Side-chain swaps in a nanobody against a beta-ketoacyl synthase-like domain

The target is a beta-ketoacyl synthase-like N-terminal domain-containing protein from Rathayibacter toxicus; the sequence used may be one domain of it.

Target sequence: MTLGLRIRALVGTAVNPPAVPGFILSQFAPSVLDAANRALRDAALTEAERTLTGILLLTPCGDSETRDIVKQILDEHRRLSPLLLVQSTPTSIAGKIAADWGLTGPITTLATEQKLDGPVVAAIAVELLSDDDLTALLVIRQTPPTADTPALAAASVLSRKERT

Starting nanobody (VHH): QVQLVESGGGLVQAGGSLRLSCAASGYTAGLGAFGWFRQAPGKEREGVAAMLELIGLTLYADSVKGRFTISRDKGKNTVYLQMDSLKPEDTATYYCAANSAGGSMDEFKQWGQGTQVTVSS

Folding the sequences together gives this model.
Amino acid sequence: MTLGLRIRALVGTAVNPPAVPGFILSQFAPSVLDAANRALRDAALTEAERTLTGILLLTPCGDSETRDIVKQILDEHRRLSPLLLVQSTPTSIAGKIAADWGLTGPITTLATEQKLDGPVVAAIAVELLSDDDLTALLVIRQTPPTADTPALAAASVLSRKERT
Amino acid sequence: QVQLVESGGGLVQAGGSLRLSCAASGYTAGLGAFGWFRQAPGKEREGVAAMLELIGLTLYADSVKGRFTISRDKGKNTVYLQMDSLKPEDTATYYCAANSAGGSMDEFKQWGQGTQVTVSS
């Protein structure tokens, strides 16, 4: 009785996600990683399923806090670690998730200020599942911080409904 | 402990509109997913719309795309189905379904009792 998708997991990140070595300048990567790890644990994918799993990361601005710090260092003519530059891209934490869990499907990052509506997100997820014979898709939605809320993330593991 | 109560069903002429409501109570961990399903006499229950709000994903059956809209009032923990341009083939008992966040959810675990929608020609 599903609409063509199976929901293997659907979770939100903890309020104080664990620190992530090498991603120390903001809560972007810790929140994304915590949500992803929780969703992948709950989905309990087999090794075969994980090798056919892709990642869709939805983030309006990416890690803007880390980018601002990198820009400040450059504006002040200070030495910039190459590791900080790599960490300023949102795809870096998606790459870590893929490495940690053995996910070898495509990684897609959508960074747009314009809020995507729910049917568009669904259409993207269905298309990604179809293109490469993926068994699953890890979808992560990151919400940037506001004055009243910290950076948050939620994640889901989706698969196509098998026909019988 | 968890309860779902549908309302807003009735009789309407083809081309008309109805708005179904589903009041959800007893959720302490929050809601992760909502859905509307329908069953016509002699047919299998089918999915109409679903919302995975945590990740901002919304699904519709092809037969209702562009005519029906699922939505939520976070303040009242109420889910809606706005049904426009109704057709006689939309006649069915409509059910609200939900799951809390977390864990595997291959299917919805909580269901309402249903509300009848009848569309006359």

Numbering runs sequentially along each chain, without an antibody scheme. The site includes the target's N-terminal stretch through G12, strand residues V139, R141, A154 to S156 and L158, and the helix running from G118 through A125. The nanobody meets it mainly with CDR2 and CDR3. All structures and binding effects here are computed estimates that experiments would have to confirm. Each candidate is made from, and compared with, the best design so far, called the parent.

1. The first candidate swaps L to A at position 54, L to Y at 59 and D to S at 106, and the calculation is indifferent. In CDR2, A54 gives up packing on target L10 but hydrogen-bonds to R141 through its backbone, while Y59 lies against target G4 and L5 instead of L3, L5 and A122. In CDR3, S106 loses the salt bridge to target R6. Binder D62 newly touches target T2, so gains may offset losses. The parent stays.

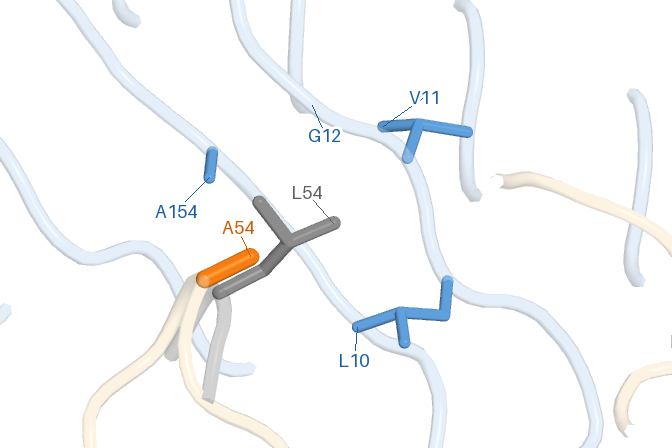
L to A at position 54, with the old side chain gray, the new one orange, and target L10, V11, G12 and A154 blue. Only one of the repeated predictions is pictured each time, with dashes for its possible hydrogen bonds; the description keeps to bonds found in a majority of the models.

2. Swapping A to G at position 50, L to V at 54 and I to M at 55, all in CDR2, is strongly disfavored by the calculation. No reliable binding arrangement emerges. In the parent, I55 nestles among target L10, V139, R141 and A154 to S156, so disturbing it is a plausible cause, though the three swaps cannot be separated.

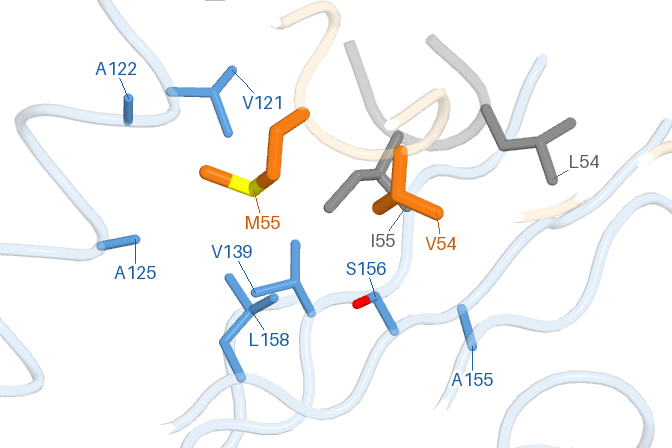
I to M at position 55 and L to V at 54, with target V121, V139, A155 and S156.

3. With G to I at position 56, T to E at 58 and G to Y at 102, the calculation strongly disfavors the candidate and cannot place it with confidence. The parent's T58 and G102 form backbone hydrogen bonds with target G118 and L10, respectively. Bulkier side chains might obstruct such close approaches, and replacing glycines restricts the shapes a loop can adopt.

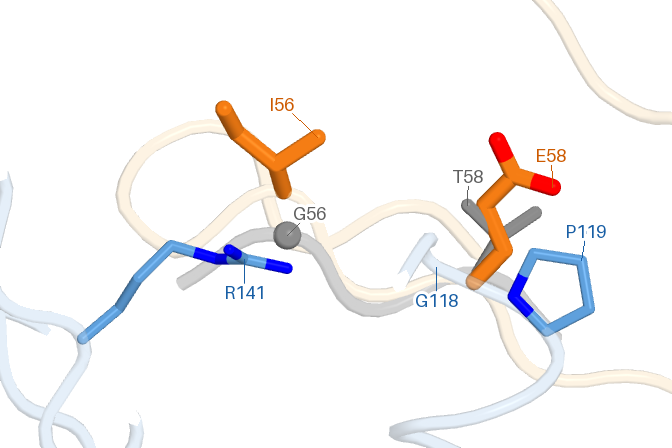
T to E at position 58 and G to I at 56, with target G118, P119 and R141.

4. The pair A to V at position 50 and S to N at 104 is favored by the calculation. Where A50 only grazed target L3, V50 rests against it, a natural pairing of hydrophobic side chains. Position 104 stays peripheral, brushing target I7 and R8 instead of R8 and D42. Valine offers the clearer explanation, although neither swap is tested alone. This candidate becomes the parent.

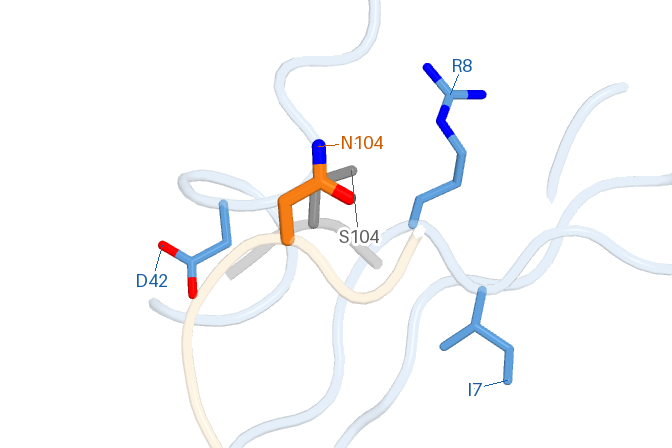
S to N at position 104, with target I7, R8 and D42.

5. A lone swap, G to Q at position 56, leaves the calculated standing about the same. Glycine skimmed target D117, G118, V121 and R141, whereas glutamine lies against R141. There seems to be room for a side chain here, but an added contact need not improve predicted binding. The parent is retained.

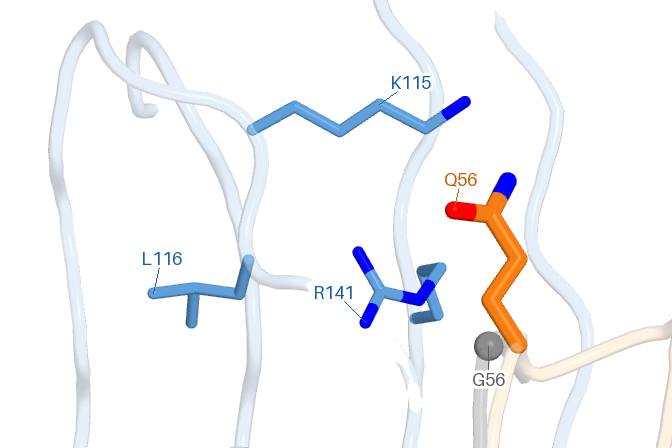
G to Q at position 56, with target K115, L116 and R141.

6. Next come A to F at position 33 and T to H at 58, which the calculation strongly disfavors. The model finds no convincing complex. A33, in CDR1, had only slight contact with target L10, while T58 sat against G118 and P119. Either new ring could crowd its surroundings, but the cause is unresolved.

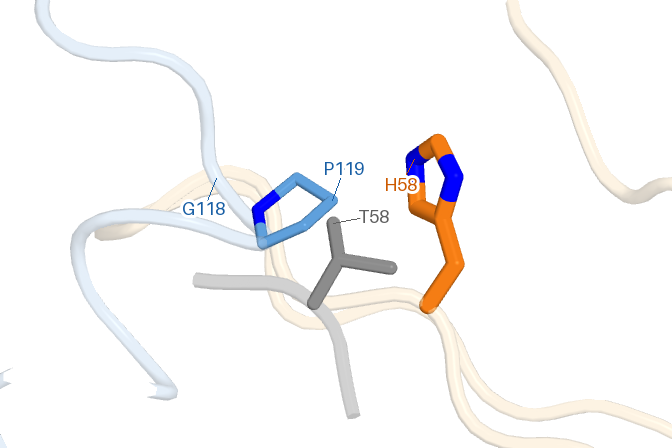
T to H at position 58, with target G118 and P119.

7. The candidate with G to I at position 32, V to Y at 50 and G to R at 102 is heavily disfavored. I32 gains packing on target L10, but Y50 moves from L3 to I7, and R102 lacks the glycine's backbone hydrogen bond to L10. Binder L54 shifts from target L10 to A154, T58 leaves P119, and L59 leaves A122. Such scattered changes suggest that the added bulk displaces the nanobody.

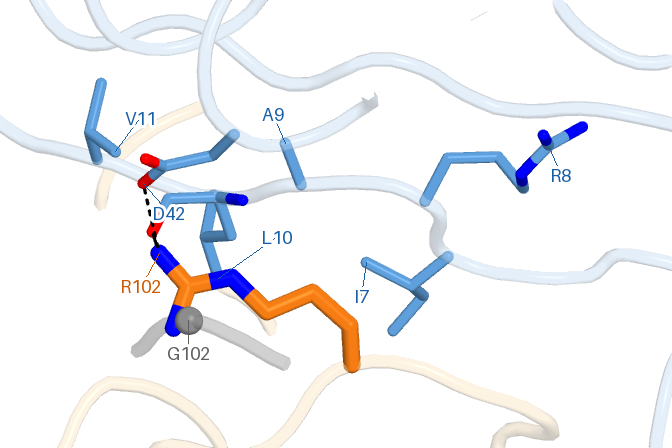
G to R at position 102, with the old binder laid onto the new pose, beside target I7 through V11 and D42.

8. Changing only L to M at position 57 is favored by the calculation. Methionine keeps the leucine's contacts with target V121 and A122 and also reaches L158. Its longer, unbranched chain probably fills this hydrophobic patch between helix and strand more fully. Elsewhere, binder E53 gains a backbone hydrogen bond to target R141, and I55 loses contact with L10. M57 is carried forward in the new parent.

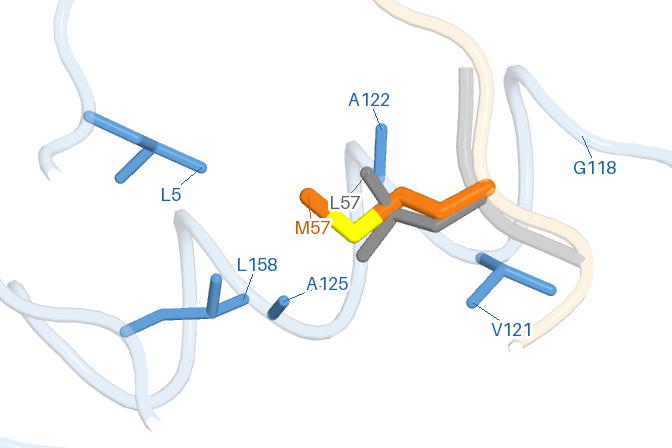
L to M at position 57, with target V121, A122, A125 and L158.

9. The calculation strongly disfavors I to D at position 55 combined with L to M at 59 and N to V at 104. It yields no dependable pose. I55 occupied a largely nonpolar pocket around target V139, A154 and A155, where burying aspartate would probably be costly even with R141 nearby. The swap at L59, which covered target L3, L5 and A122, or the one at 104 may also contribute.

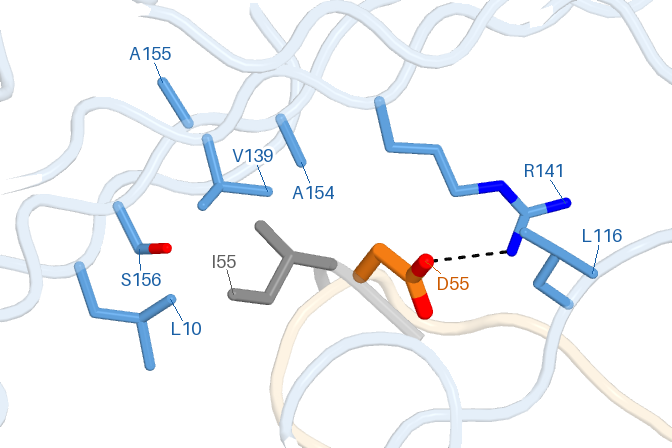
I to D at position 55, with target V139, R141 and A154 to S156.

10. On its own, I to F at position 55 is strongly disfavored, and the nanobody can no longer be placed reliably. Phenylalanine is hydrophobic like isoleucine, so that property alone is not enough. The pocket formed by target V139, R141 and A154 to S156 apparently selects for shape, suiting a compact branched side chain over a broad ring.

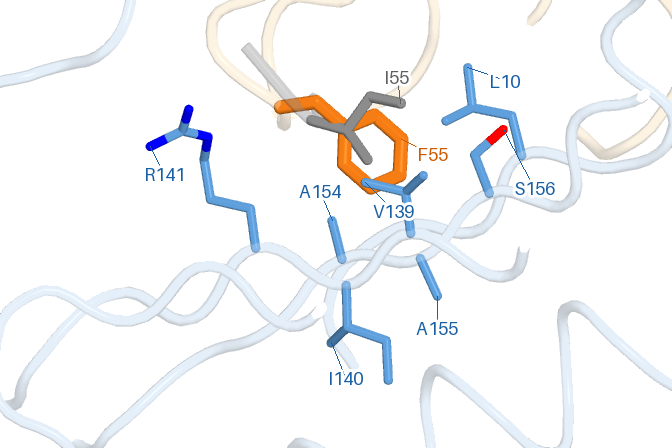
I to F at position 55, with target L10, V139, R141 and A154 to S156.

11. Together, G to S at position 32, G to Q at 56 and A to E at 101 are favored by the calculation. A101 only brushed target L10, but E101 lies on V11 and hydrogen-bonds to the backbone of G12. Q56 meets target R141, and S32 remains marginal near L10. Binder L52 and I55 gain contact with target L10, and L54 with V11, while E53 loses its bond to R141. Since Q56 alone was neutral, E101 is a plausible contributor, but it is not isolated. All three swaps enter the parent.

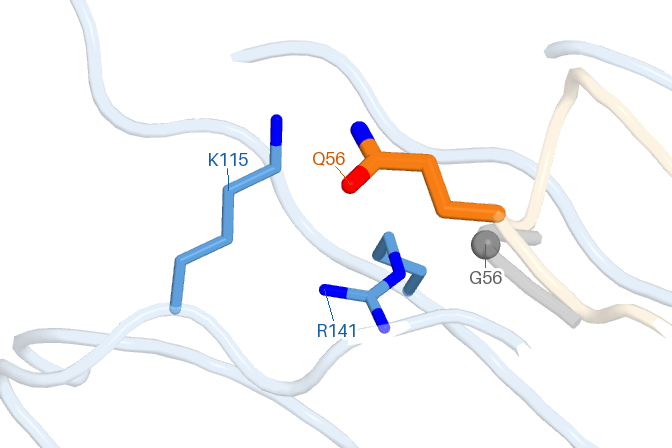
G to Q at position 56, with target K115 and R141.

12. Swapping I to M at position 55 and Q to F at 56 produces a strongly disfavored candidate. M55 keeps the isoleucine's partners, including the backbone hydrogen bond to target R141, and adds I140. F56 lies on R141 as glutamine did. The contacts do not explain the result, though it agrees with candidate 2, which also carried M55.

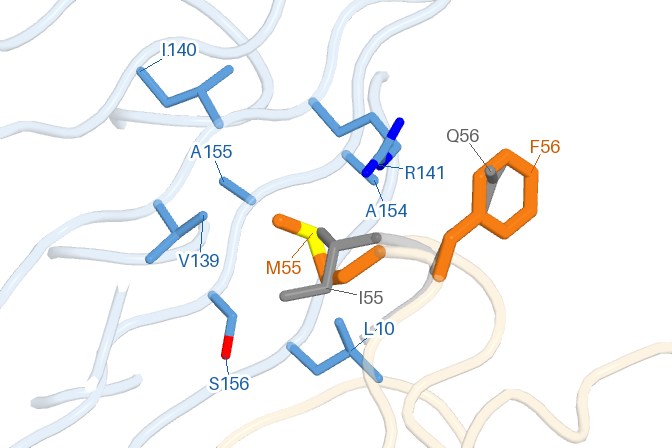
I to M at position 55 and Q to F at 56, with target V139, I140, R141 and A154 to S156.

13. The swaps T to H at position 58, G to W at 103 and D to L at 106 are sharply disfavored by the calculation. H58 keeps the backbone bond to target G118, and W103 makes only glancing contacts. L106 loses the salt bridge to target R6 and the backbone bond to I7. Binder N104 and M105 lose their backbone bonds to target R8 and I7, and E101 leaves V11. CDR3 appears to peel off the target strand. Since candidate 1 tolerated losing the salt bridge, backbone pairing is the likelier issue.

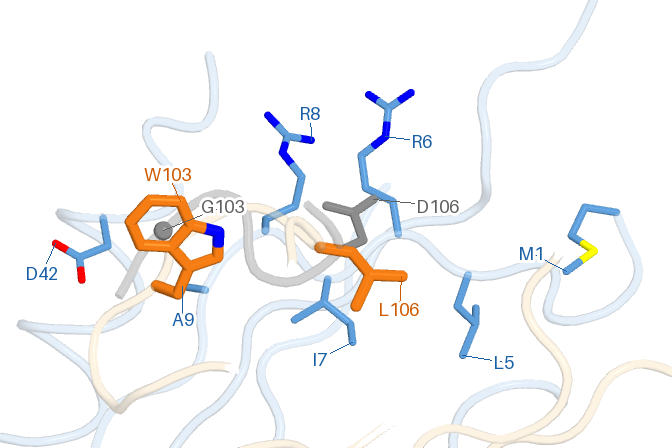
D to L at position 106 and G to W at 103, with target R6, I7, R8, A9 and D42.

14. Trimming M to A at position 105 is neither favored nor disfavored. Alanine no longer reaches target L10, but keeps the backbone hydrogen bond to I7 and the packing on I7 and A9. Binder N104 gains a hydrogen bond to target R6. The backbone here seems to matter more than side-chain length. The parent keeps M105.

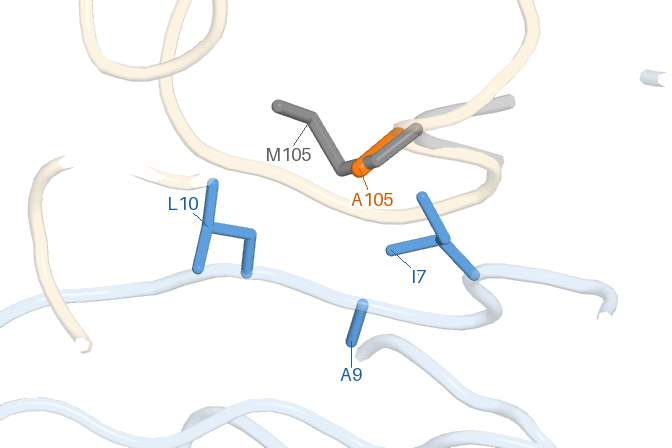
M to A at position 105, with target I7, A9 and L10.

15. For I to D at position 55 with M to W at 57, the calculation is strongly unfavorable and gives no trustworthy pose. Charge again replaces the pocket-filling isoleucine, and tryptophan may be too large for the space methionine held beside target V121, A122 and L158. Either swap could be responsible.

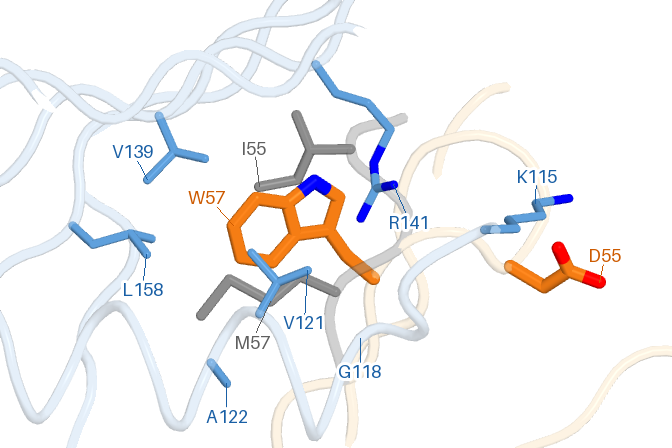
M to W at position 57 and I to D at 55, with target V121, A122, V139, R141 and L158.

16. The candidate carrying V to A at position 50, E to D at 53 and M to L at 57 is disfavored. A50 retreats to a light touch on target L3, and L57 no longer reaches L158. Position 53 has no stable contact with either side chain. The result mirrors candidates 4 and 8, supporting the inference that filling these hydrophobic spaces helps.

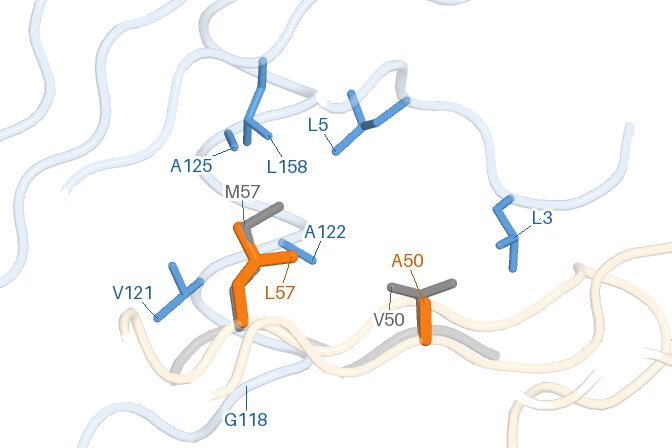
M to L at position 57 and V to A at 50, with target L3, V121, A122 and L158.

17. Combining S to M at position 32, V to Y at 50 and G to R at 102 is strongly disfavored by the calculation. M32 packs against target L10, and Y50 against L3 and I7. R102 forms a salt bridge with target D42, but approaches the like-charged R38 and loses the backbone bond to L10. Binder E101 loses target V11 and G12, and N104 its bond to R8. The new contacts seemingly cannot make up for a dislodged CDR3.

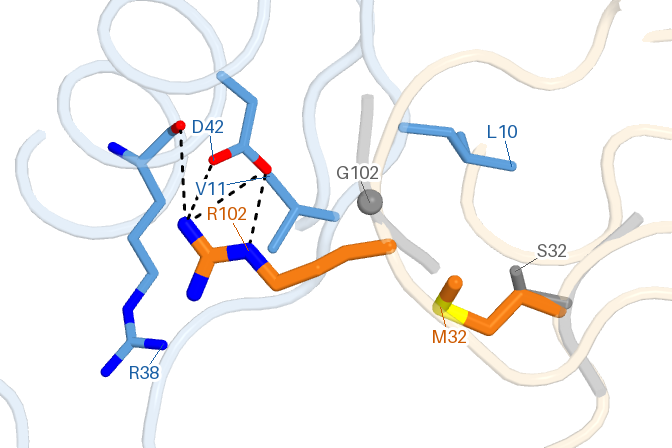
G to R at position 102 and S to M at 32, with target L10, V11, R38 and D42.

18. The single swap M to Y at position 57 is strongly disfavored, leaving no credible binding arrangement. Methionine fitted against target V121, A122 and L158, and leucine was accommodated too. The patch probably accepts flexible nonpolar chains more readily than a rigid ring with a polar tip.

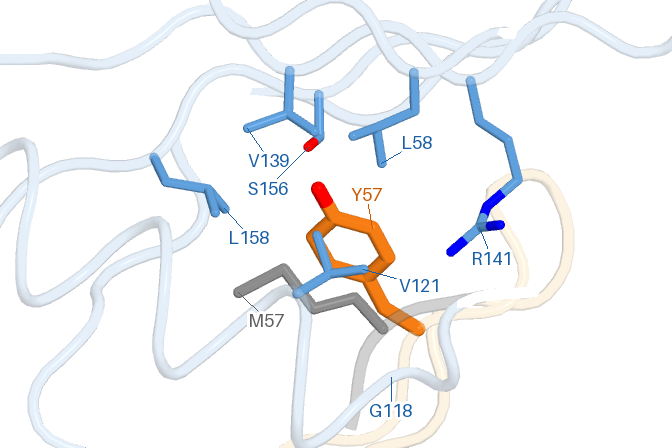
M to Y at position 57, with target V121, V139, R141 and L158.

The best design overall is candidate 11, which carries S32, V50, Q56, M57, E101 and N104. The calculation strongly favors it over the start and predicts its interface with confidence.

Final nanobody: QVQLVESGGGLVQAGGSLRLSCAASGYTAGLSAFGWFRQAPGKEREGVAVMLELIQMTLYADSVKGRFTISRDKGKNTVYLQMDSLKPEDTATYYCAANSEGGNMDEFKQWGQGTQVTVSS

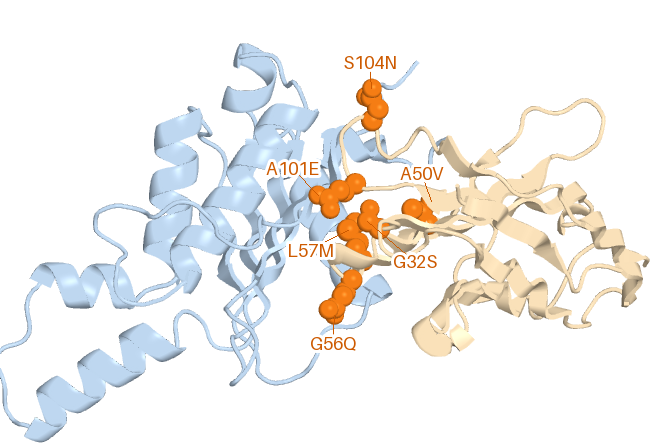
The final complex, with the target pale blue, the binder pale orange, and side chains that differ from the start as orange spheres.

For this target, the predictions favor a CDR2 with closely fitted aliphatic side chains: isoleucine at 55 in the pocket by target V139 and A154 to S156, methionine at 57 reaching L158, and probably valine at 50 against L3. Binder leucines 52, 54 and 59 extend that surface, and T58 bonds to the backbone of target G118.

They also favor a CDR3 that pairs backbone to backbone with target I7, R8 and L10, through G102 and positions 104 to 106, with glutamate at 101 reaching V11 and G12. Position 105 tolerates alanine, and 56 accepts glycine or glutamine. The clearest things to avoid are aromatic rings at 55 and 57. Aspartate or methionine at 55, tyrosine at 50, replacements at 58 and bulk at 102 or 103 are also suspect, although each appears only in combination with other swaps.